Engineer: The site on the YcgL domain-containing protein HCH_02617 from Hahella chejuensis mixes greasy strand residues with charges of both signs. How does an antibody Fv cover the former while accommodating the latter?

The target is: MTPDRRLISIFRSSKKEEMYVYVDKKQGVGALPEALLQLFGKPQHVFDLLLTKEKPLARADAAEVMSAIDEKGFYLQMPPVQDDYMMDVVRAREQTPAVGRKDLDD

The starting Fv is: VH: QVQLVQSGAEVKKPGASVKVSCKASGYAFLYRIINWMRQAPGQGLEWMGWIKASNGETTYADKFQGRVTFTLDTSISTAYMELSRLRSDDTAVYYCARQRPFSNILDYWGQGTLVTVSS VL: DVVMTQSPLSLPVTLGQPASISCRSSQSLLYDGLNNLLHWYLQKPGQSPQLLIYLASDRESGVPDRFSGSGSGTDFTLKISRVEAEDVGVYYCMQALQTPFTFGQGTKLEIK

Co-folded model of the target and the binder:
């Protein structure tokens, strides 16, 4: 039976702006392969999150995150391309903040 | 590298308006929220509100509602703060700052813009 | 609005000695039982505020390890284990749980 909820820690890259990795909090950054760490640099803690498949995330699909953690031990979120983001903004929905009262952060 | 560069100091008379610019570089501008703060001389920091660069949506602190307007020019990665009907107690340094996702950290700040309101 | 209260407001310290700054919020800043949305900034003389500590206890990159943060819920502490001349300035705590974001009054650290 796959768990409905997972406690996640999010880390940002020290080398690449807007690059993040999601890992199981218990495993921590020890789940990251050495090759990834060469690109990513020293992981810097961002936030802890109780994740469900239905949780809205601004730039990731929660079910995809949970699947990647089950399969590989981590989910890598690549930086957005500015031009693609501009096209998305023309068509896309409002981003919802991740914490606090409604609409505090995405 | 991330940088927020603000427009220069302004001297205004009571009743006028001021518009401060904040030009961002070194990151994906549309992915982040820009916050505005101010600091009166010898005083603490005061949050004025924010604007979502992705869609132009704003939230203003109640104290400034009706007098402040945040706008964007996304083609030049620039945010603006306009404060109207200026009073002498609006004399302050005004800051823009970028908001980090998830935790609402203000991780990079502009250099500040001194606005002096005097008769 | 969440009221943030700092103490002391003025903190003269001898070089090499420890310093401690208290920050208290009018309501819990603990989000989801996991994250305290409390951040510490230092404003050095003539400069913009700069991030020191985030989420109560996480040190921002490049911040010396003599700075540490602790606390949860409503009571938070910033500690400097050995004050150096470059630590002079005004320290602010900020709650980022809800708008309006609010700052403590500031603690002015000076070398005596």

Analyst: Every structure and change in binding here is computed, not measured. Numbering runs sequentially along each chain; binder residues are marked VH or VL, and the rest are the target's.

Engineer: What does VH p.Asn55Arg do, in CDR-H2?

Analyst: The starting Fv has no reliable pose, so the asparagine's contacts are unknown. The design scores level with the parent sequence, meaning the best so far, and its placement stays uncertain. Only mutations in designs that come out ahead are kept.

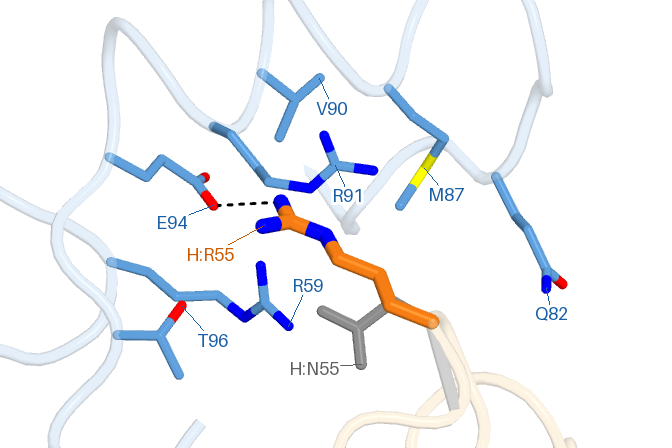
VH p.Asn55Arg, with the old binder overlaid on the new pose, shows the old side chain in gray, the new in orange and target residues, including Arg91 and Glu94, in blue. In every panel, a dashed line is a polar contact in that particular model; only those that persist from model to model count as bonds in the text.

Engineer: And VH p.Gly26Lys + VH p.Phe102Asn + VL p.Asn35His?

Analyst: These lie in CDR-H1, CDR-H3 and CDR-L1, with no known partners yet. The design comes out behind in the prediction. With the pose still unresolved, contacts cannot explain why.

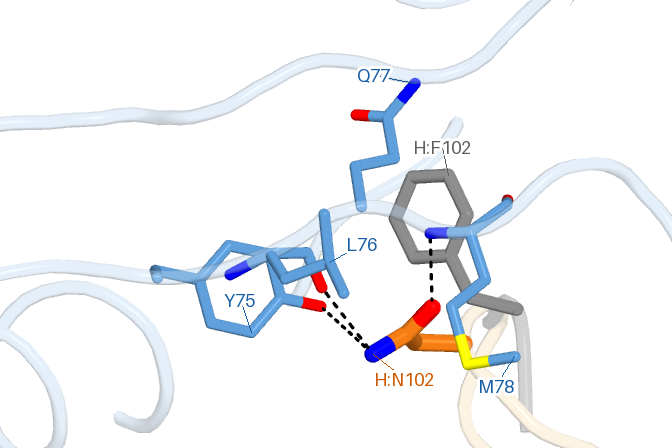
VH p.Phe102Asn is shown in overlay near target Tyr75, Leu76 and Met78.

Engineer: What about VH p.Lys52Ile?

Analyst: This removes a CDR-H2 charge whose surroundings are unknown. The prediction hardly moves, and no dependable pose emerges.

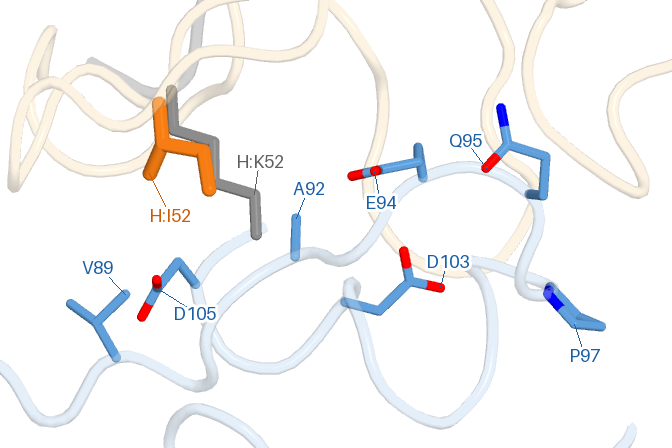
VH p.Lys52Ile appears with target Glu94, Pro97 and Asp103.

Engineer: How does VL p.Leu37Met fare?

Analyst: The CDR-L1 leucine has no assignable contacts. The design scores above the parent sequence and replaces it. A credible pose appears, with methionine against target Phe47; its flexible, unbranched chain probably fits that strand's aromatic ring better.

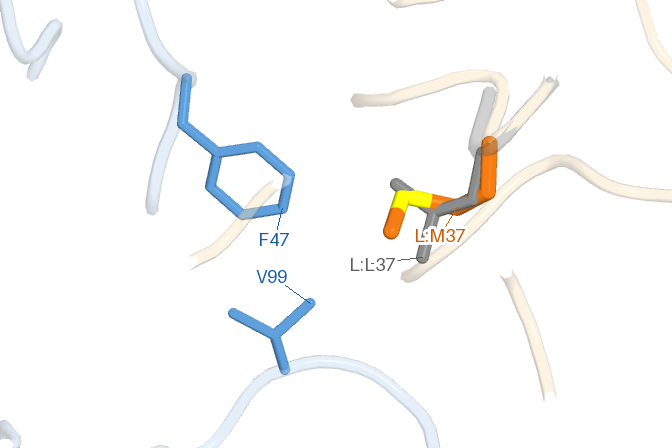
VL p.Leu37Met is drawn with target Phe47 and Val99.

Engineer: What follows from VL p.Asp58Ile?

Analyst: The CDR-L2 aspartate hydrogen-bonds to target His45. The result is roughly a tie. Isoleucine rests against His45 while VL Tyr54 stops doing so, and the shifted pose adds VH contacts, so gains may offset losses.

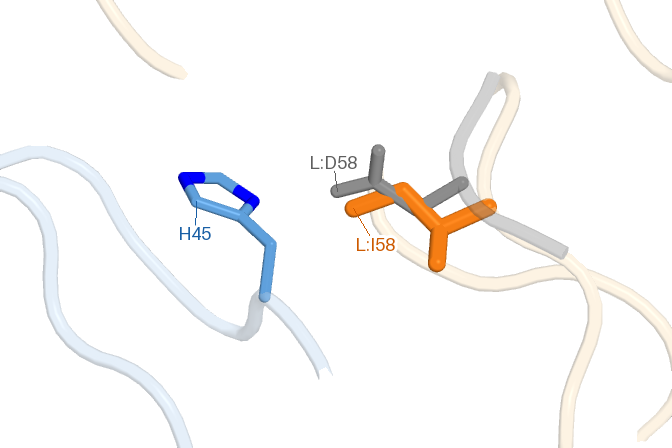
VL p.Asp58Ile is shown beside target His45.

Engineer: And VH p.Gly26Lys + VH p.Phe102Tyr?

Analyst: The glycine grazes target Glu17, and the phenylalanine nestles against Ile10, Val46 and Phe47. This pair scores below the parent sequence. Lysine finds no lasting partner, while tyrosine loses Val46 and hydrogen-bonds to Tyr22 in a shifted pose. Either mutation could be responsible.

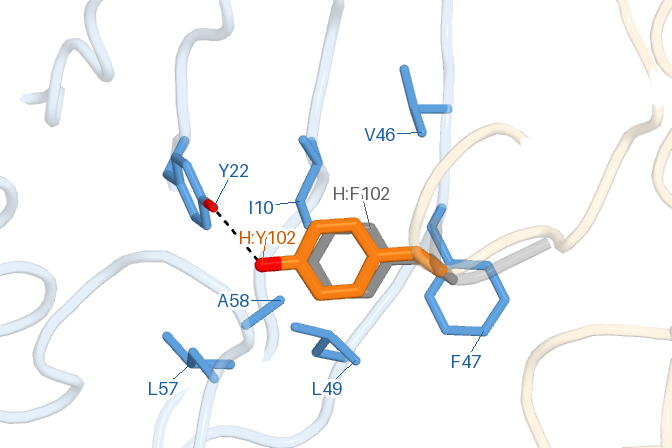
VH p.Phe102Tyr appears among target Ile10, Tyr22, Val46 and Phe47.

Engineer: What does VL p.Leu34Tyr do?

Analyst: This CDR-L1 leucine lies against target strand residues Leu7, Asp48 and Leu49. The design comes out far behind in the prediction. It can no longer be placed reliably, suggesting that the rigid ring is too bulky here.

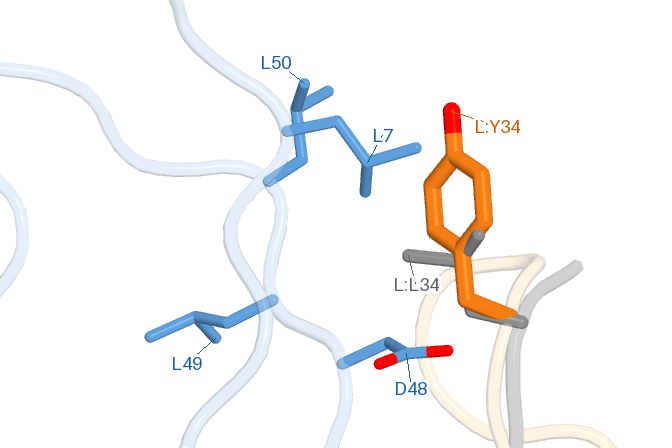
VL p.Leu34Tyr is drawn with target Leu7, Asp48, Leu49 and Leu50.

Engineer: What about VH p.Phe102Tyr alone?

Analyst: Phenylalanine again starts on target Ile10, Val46 and Phe47. Tyrosine probably scores below it, though with some doubt. The pose adjusts, trading Val46 for Ala98 and a hydrogen bond to Tyr22, which may not repay the cost of taking a hydroxyl out of water.

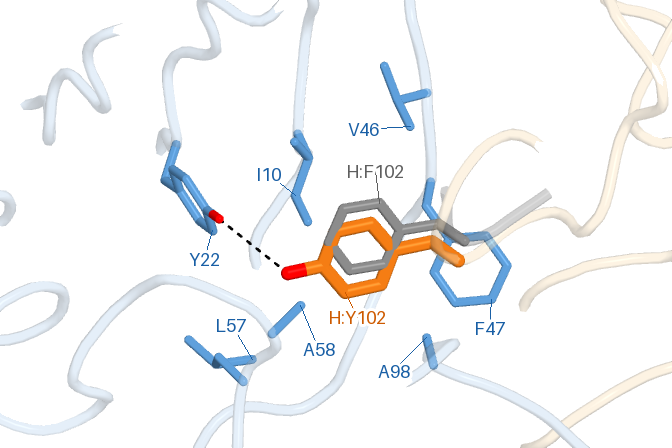
VH p.Phe102Tyr is shown with target Tyr22, Val46, Phe47 and Ala98.

Engineer: How does VH p.Ile33Asn + VH p.Ala53Pro fare?

Analyst: The CDR-H1 isoleucine brushes target Asp106; the CDR-H2 alanine has no regular partner. The pair comes out slightly ahead in the prediction and is kept. Asparagine meets Asp105, with a backbone hydrogen bond, and VH Pro101 shifts onto Tyr20. The new proline may stiffen its loop without touching the target, but the effects are not separated.

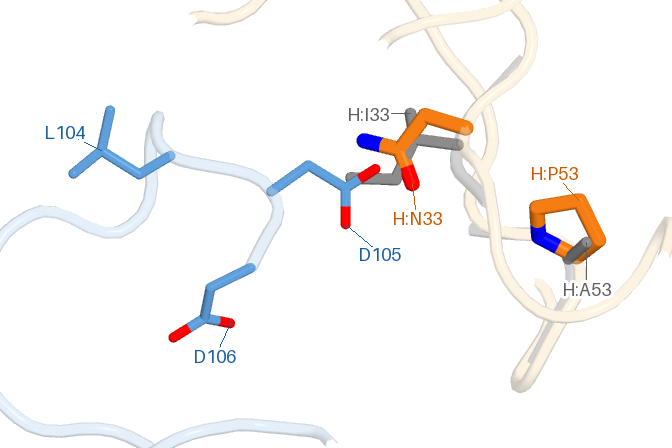
VH p.Ile33Asn + VH p.Ala53Pro appears with target Leu104, Asp105 and Asp106.

Engineer: And VH p.Ile105Asp + VL p.Met37Leu + VL p.Thr99Val?

Analyst: The CDR-H3 isoleucine holds nothing steadily, the methionine touches target Phe47, and the CDR-L3 threonine hydrogen-bonds to Asp103. The design scores below the parent sequence. It docks differently, with none of the replacements engaged. Losing the methionine's packing or the threonine's hydroxyl plausibly contributes.

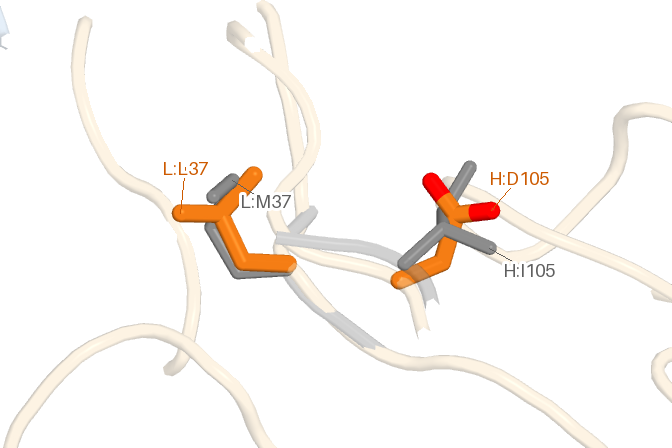
VH p.Ile105Asp + VL p.Met37Leu is shown in overlay, with no target residue near enough to draw.

Engineer: What about VH p.Arg100Glu + VH p.Ile105Asn + VL p.Phe101Tyr?

Analyst: The CDR-H3 arginine presses against target Arg12, positive against positive. The isoleucine is unengaged, and the CDR-L3 phenylalanine skims Asp103. This design comes out far ahead in the prediction and becomes the parent sequence. Glutamate only grazes Tyr20 and Val46, and the other replacements lack stable contacts. As the pose shifts, VH Phe102 gains Tyr20, VL Tyr54 hydrogen-bonds to Gln44, and VH Arg32 leaves target Arg59. Relief of repulsion is a likely reason, though no mutation is isolated.

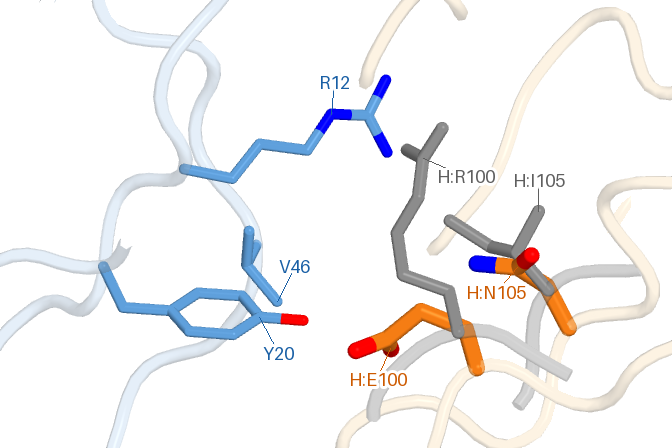
VH p.Arg100Glu + VH p.Ile105Asn is drawn with target Arg12, Tyr20 and Val46.

Engineer: What does VL p.Leu97Trp do?

Analyst: The CDR-L3 leucine just reaches target Leu104. The prediction is essentially unchanged. Contacts reshuffle elsewhere, but tryptophan settles on nothing, so its extra surface seems unused.

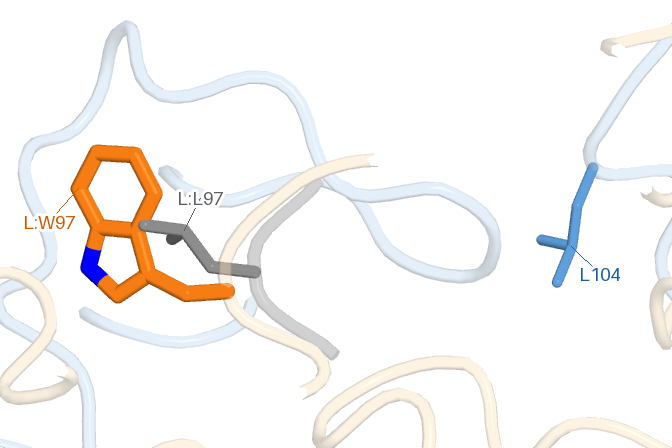
VL p.Leu97Trp appears with target Leu104.

Engineer: And VH p.Glu100Ile?

Analyst: The glutamate lightly touches target Tyr20 and Val46. Isoleucine scores below it. The new residue brushes Arg12 and Val46, VH Phe102 loses Tyr20, and VH Arg32 approaches Arg12. An acid here probably tempers the surrounding positive charge, even without a salt bridge.

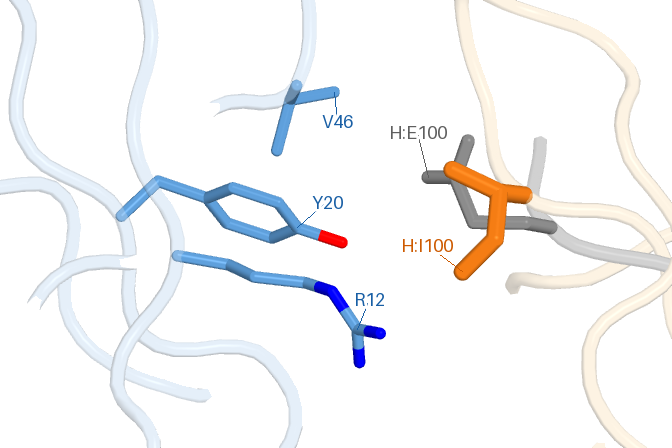
VH p.Glu100Ile is shown with target Arg12, Tyr20 and Val46.

Engineer: How does VH p.Phe102Tyr fare on this parent sequence?

Analyst: Phenylalanine now covers target Ile10, Tyr20, Val46 and Phe47. The two designs score about alike. Tyrosine gives up Tyr20, reaches Leu49, Val99 and Gly100, and again hydrogen-bonds to Tyr22. In both backgrounds, the hydroxyl seems at best to pay for itself.

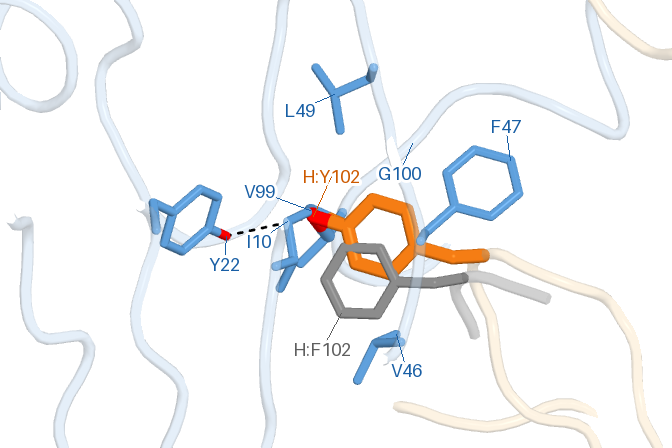
VH p.Phe102Tyr appears among target Ile10, Tyr22, Phe47 and Leu49.

Engineer: What about VH p.Asn33Ile + VH p.Asn104Lys?

Analyst: VH Asn33 by now has no consistent partner, and VH Asn104, in CDR-H3, grazes target Leu104. The prediction puts the pair behind. The Fv adopts another pose with neither replacement engaged, and the contacts leave the cause unclear.

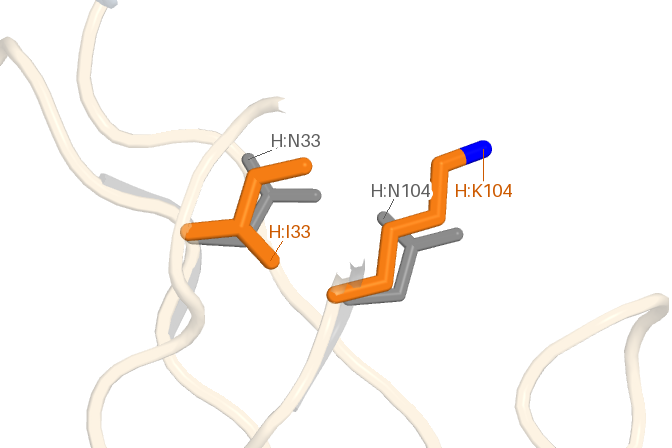
VH p.Asn33Ile + VH p.Asn104Lys is shown in overlay, with no target residue within drawing range.

Engineer: And VL p.Glu60Gln?

Analyst: This CDR-L2 glutamate forms a salt bridge with target Arg12. The design scores on a par with the parent sequence. Glutamine hydrogen-bonds to the same arginine, so a neutral polar partner apparently suffices.

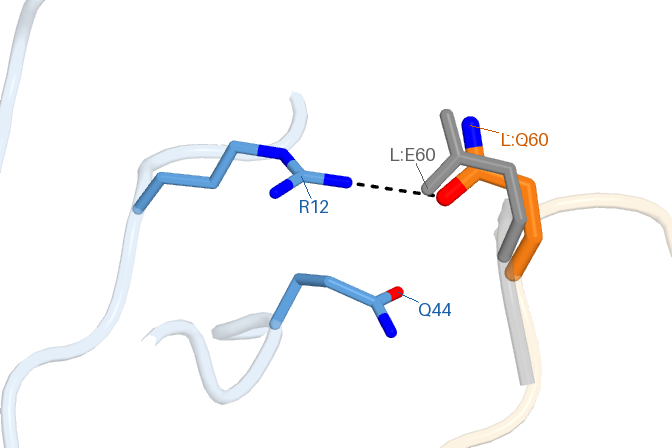
VL p.Glu60Gln is drawn with target Arg12 and Gln44.

Engineer: What follows from VH p.Phe102Tyr + VH p.Asn105Pro?

Analyst: The phenylalanine occupies its hydrophobic patch around target Phe47, while the asparagine has no firm contact. The design scores far below the parent sequence, and its pose becomes unreliable. Since tyrosine alone is neutral here, proline probably distorts CDR-H3, by itself or together with tyrosine.

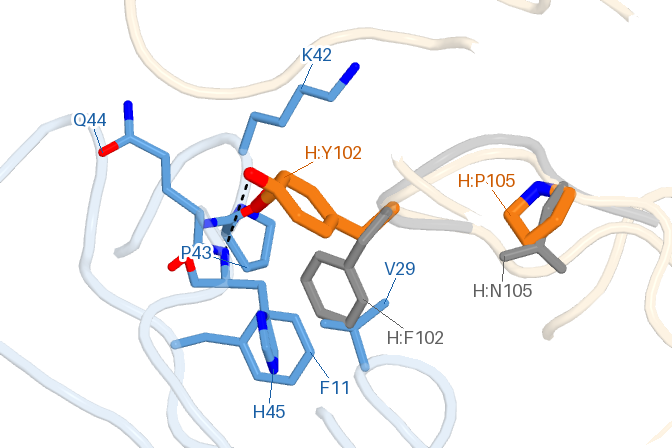
VH p.Phe102Tyr + VH p.Asn105Pro is shown in overlay near target Phe11, Gln44 and His45.

Engineer: What does VL p.Asp32Glu do?

Analyst: The CDR-L1 aspartate skims target Leu50. The design comes out ahead in the prediction and is kept. With a shift in pose, glutamate forms a salt bridge to target loop residue Lys55, probably because its extra methylene supplies the reach.

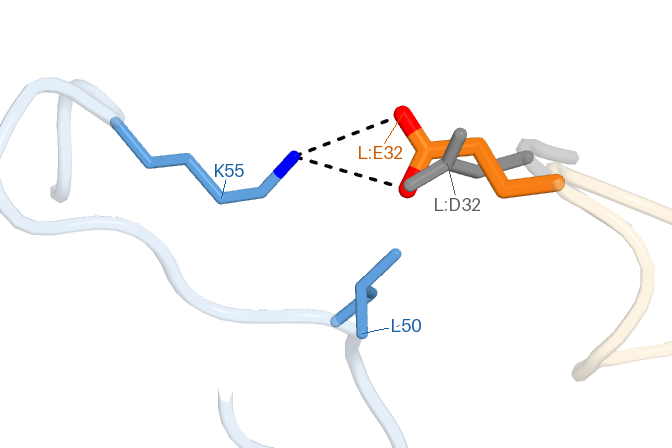
VL p.Asp32Glu appears with target Leu50 and Lys55.

Engineer: Which design is best overall?

Analyst: That one, which scores far above the start and has a confidently predicted interface. It carries VH p.Ile33Asn + VH p.Ala53Pro + VH p.Arg100Glu + VH p.Ile105Asn + VL p.Asp32Glu + VL p.Leu37Met + VL p.Phe101Tyr.

Its sequence is: VH: QVQLVQSGAEVKKPGASVKVSCKASGYAFLYRNINWMRQAPGQGLEWMGWIKPSNGETTYADKFQGRVTFTLDTSISTAYMELSRLRSDDTAVYYCARQEPFSNNLDYWGQGTLVTVSS VL: DVVMTQSPLSLPVTLGQPASISCRSSQSLLYEGLNNMLHWYLQKPGQSPQLLIYLASDRESGVPDRFSGSGSGTDFTLKISRVEAEDVGVYYCMQALQTPYTFGQGTKLEIK

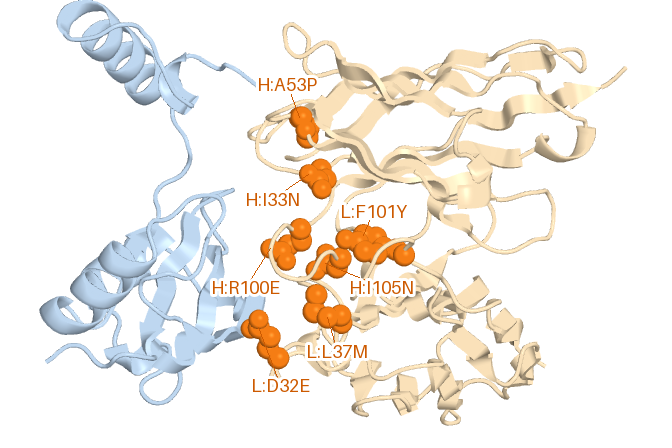
The final complex shows the target in pale blue, the binder in pale orange and side chains that differ from the start as orange spheres.

Engineer: So what does this target want from a binder?

Analyst: The predictions favor hydrophobic cover for its strands. Target Phe47 is central, surrounded by VH Phe102 and Ser103 and by VL Tyr31, Asn35, Met37 and Leu55. The preferred side chains are phenylalanine at VH 102, flexible methionine at VL 37 and leucine at neighbouring VL 34.

Around that core, they favor compatible charges: glutamate at VH 100 near target Arg12, glutamate at VL 32 for target Lys55, and an acid or amide at VL 60. VH Arg32 and VH Arg98 pair with target Glu18 and Glu17 in the model, though neither is varied.

They argue against tyrosine at VL 34, isoleucine at VH 100 and, from combined mutations only, arginine at VH 100 or proline at VH 105. Adding a hydroxyl at VH 102 or bulk at VL 97 brings no predicted gain.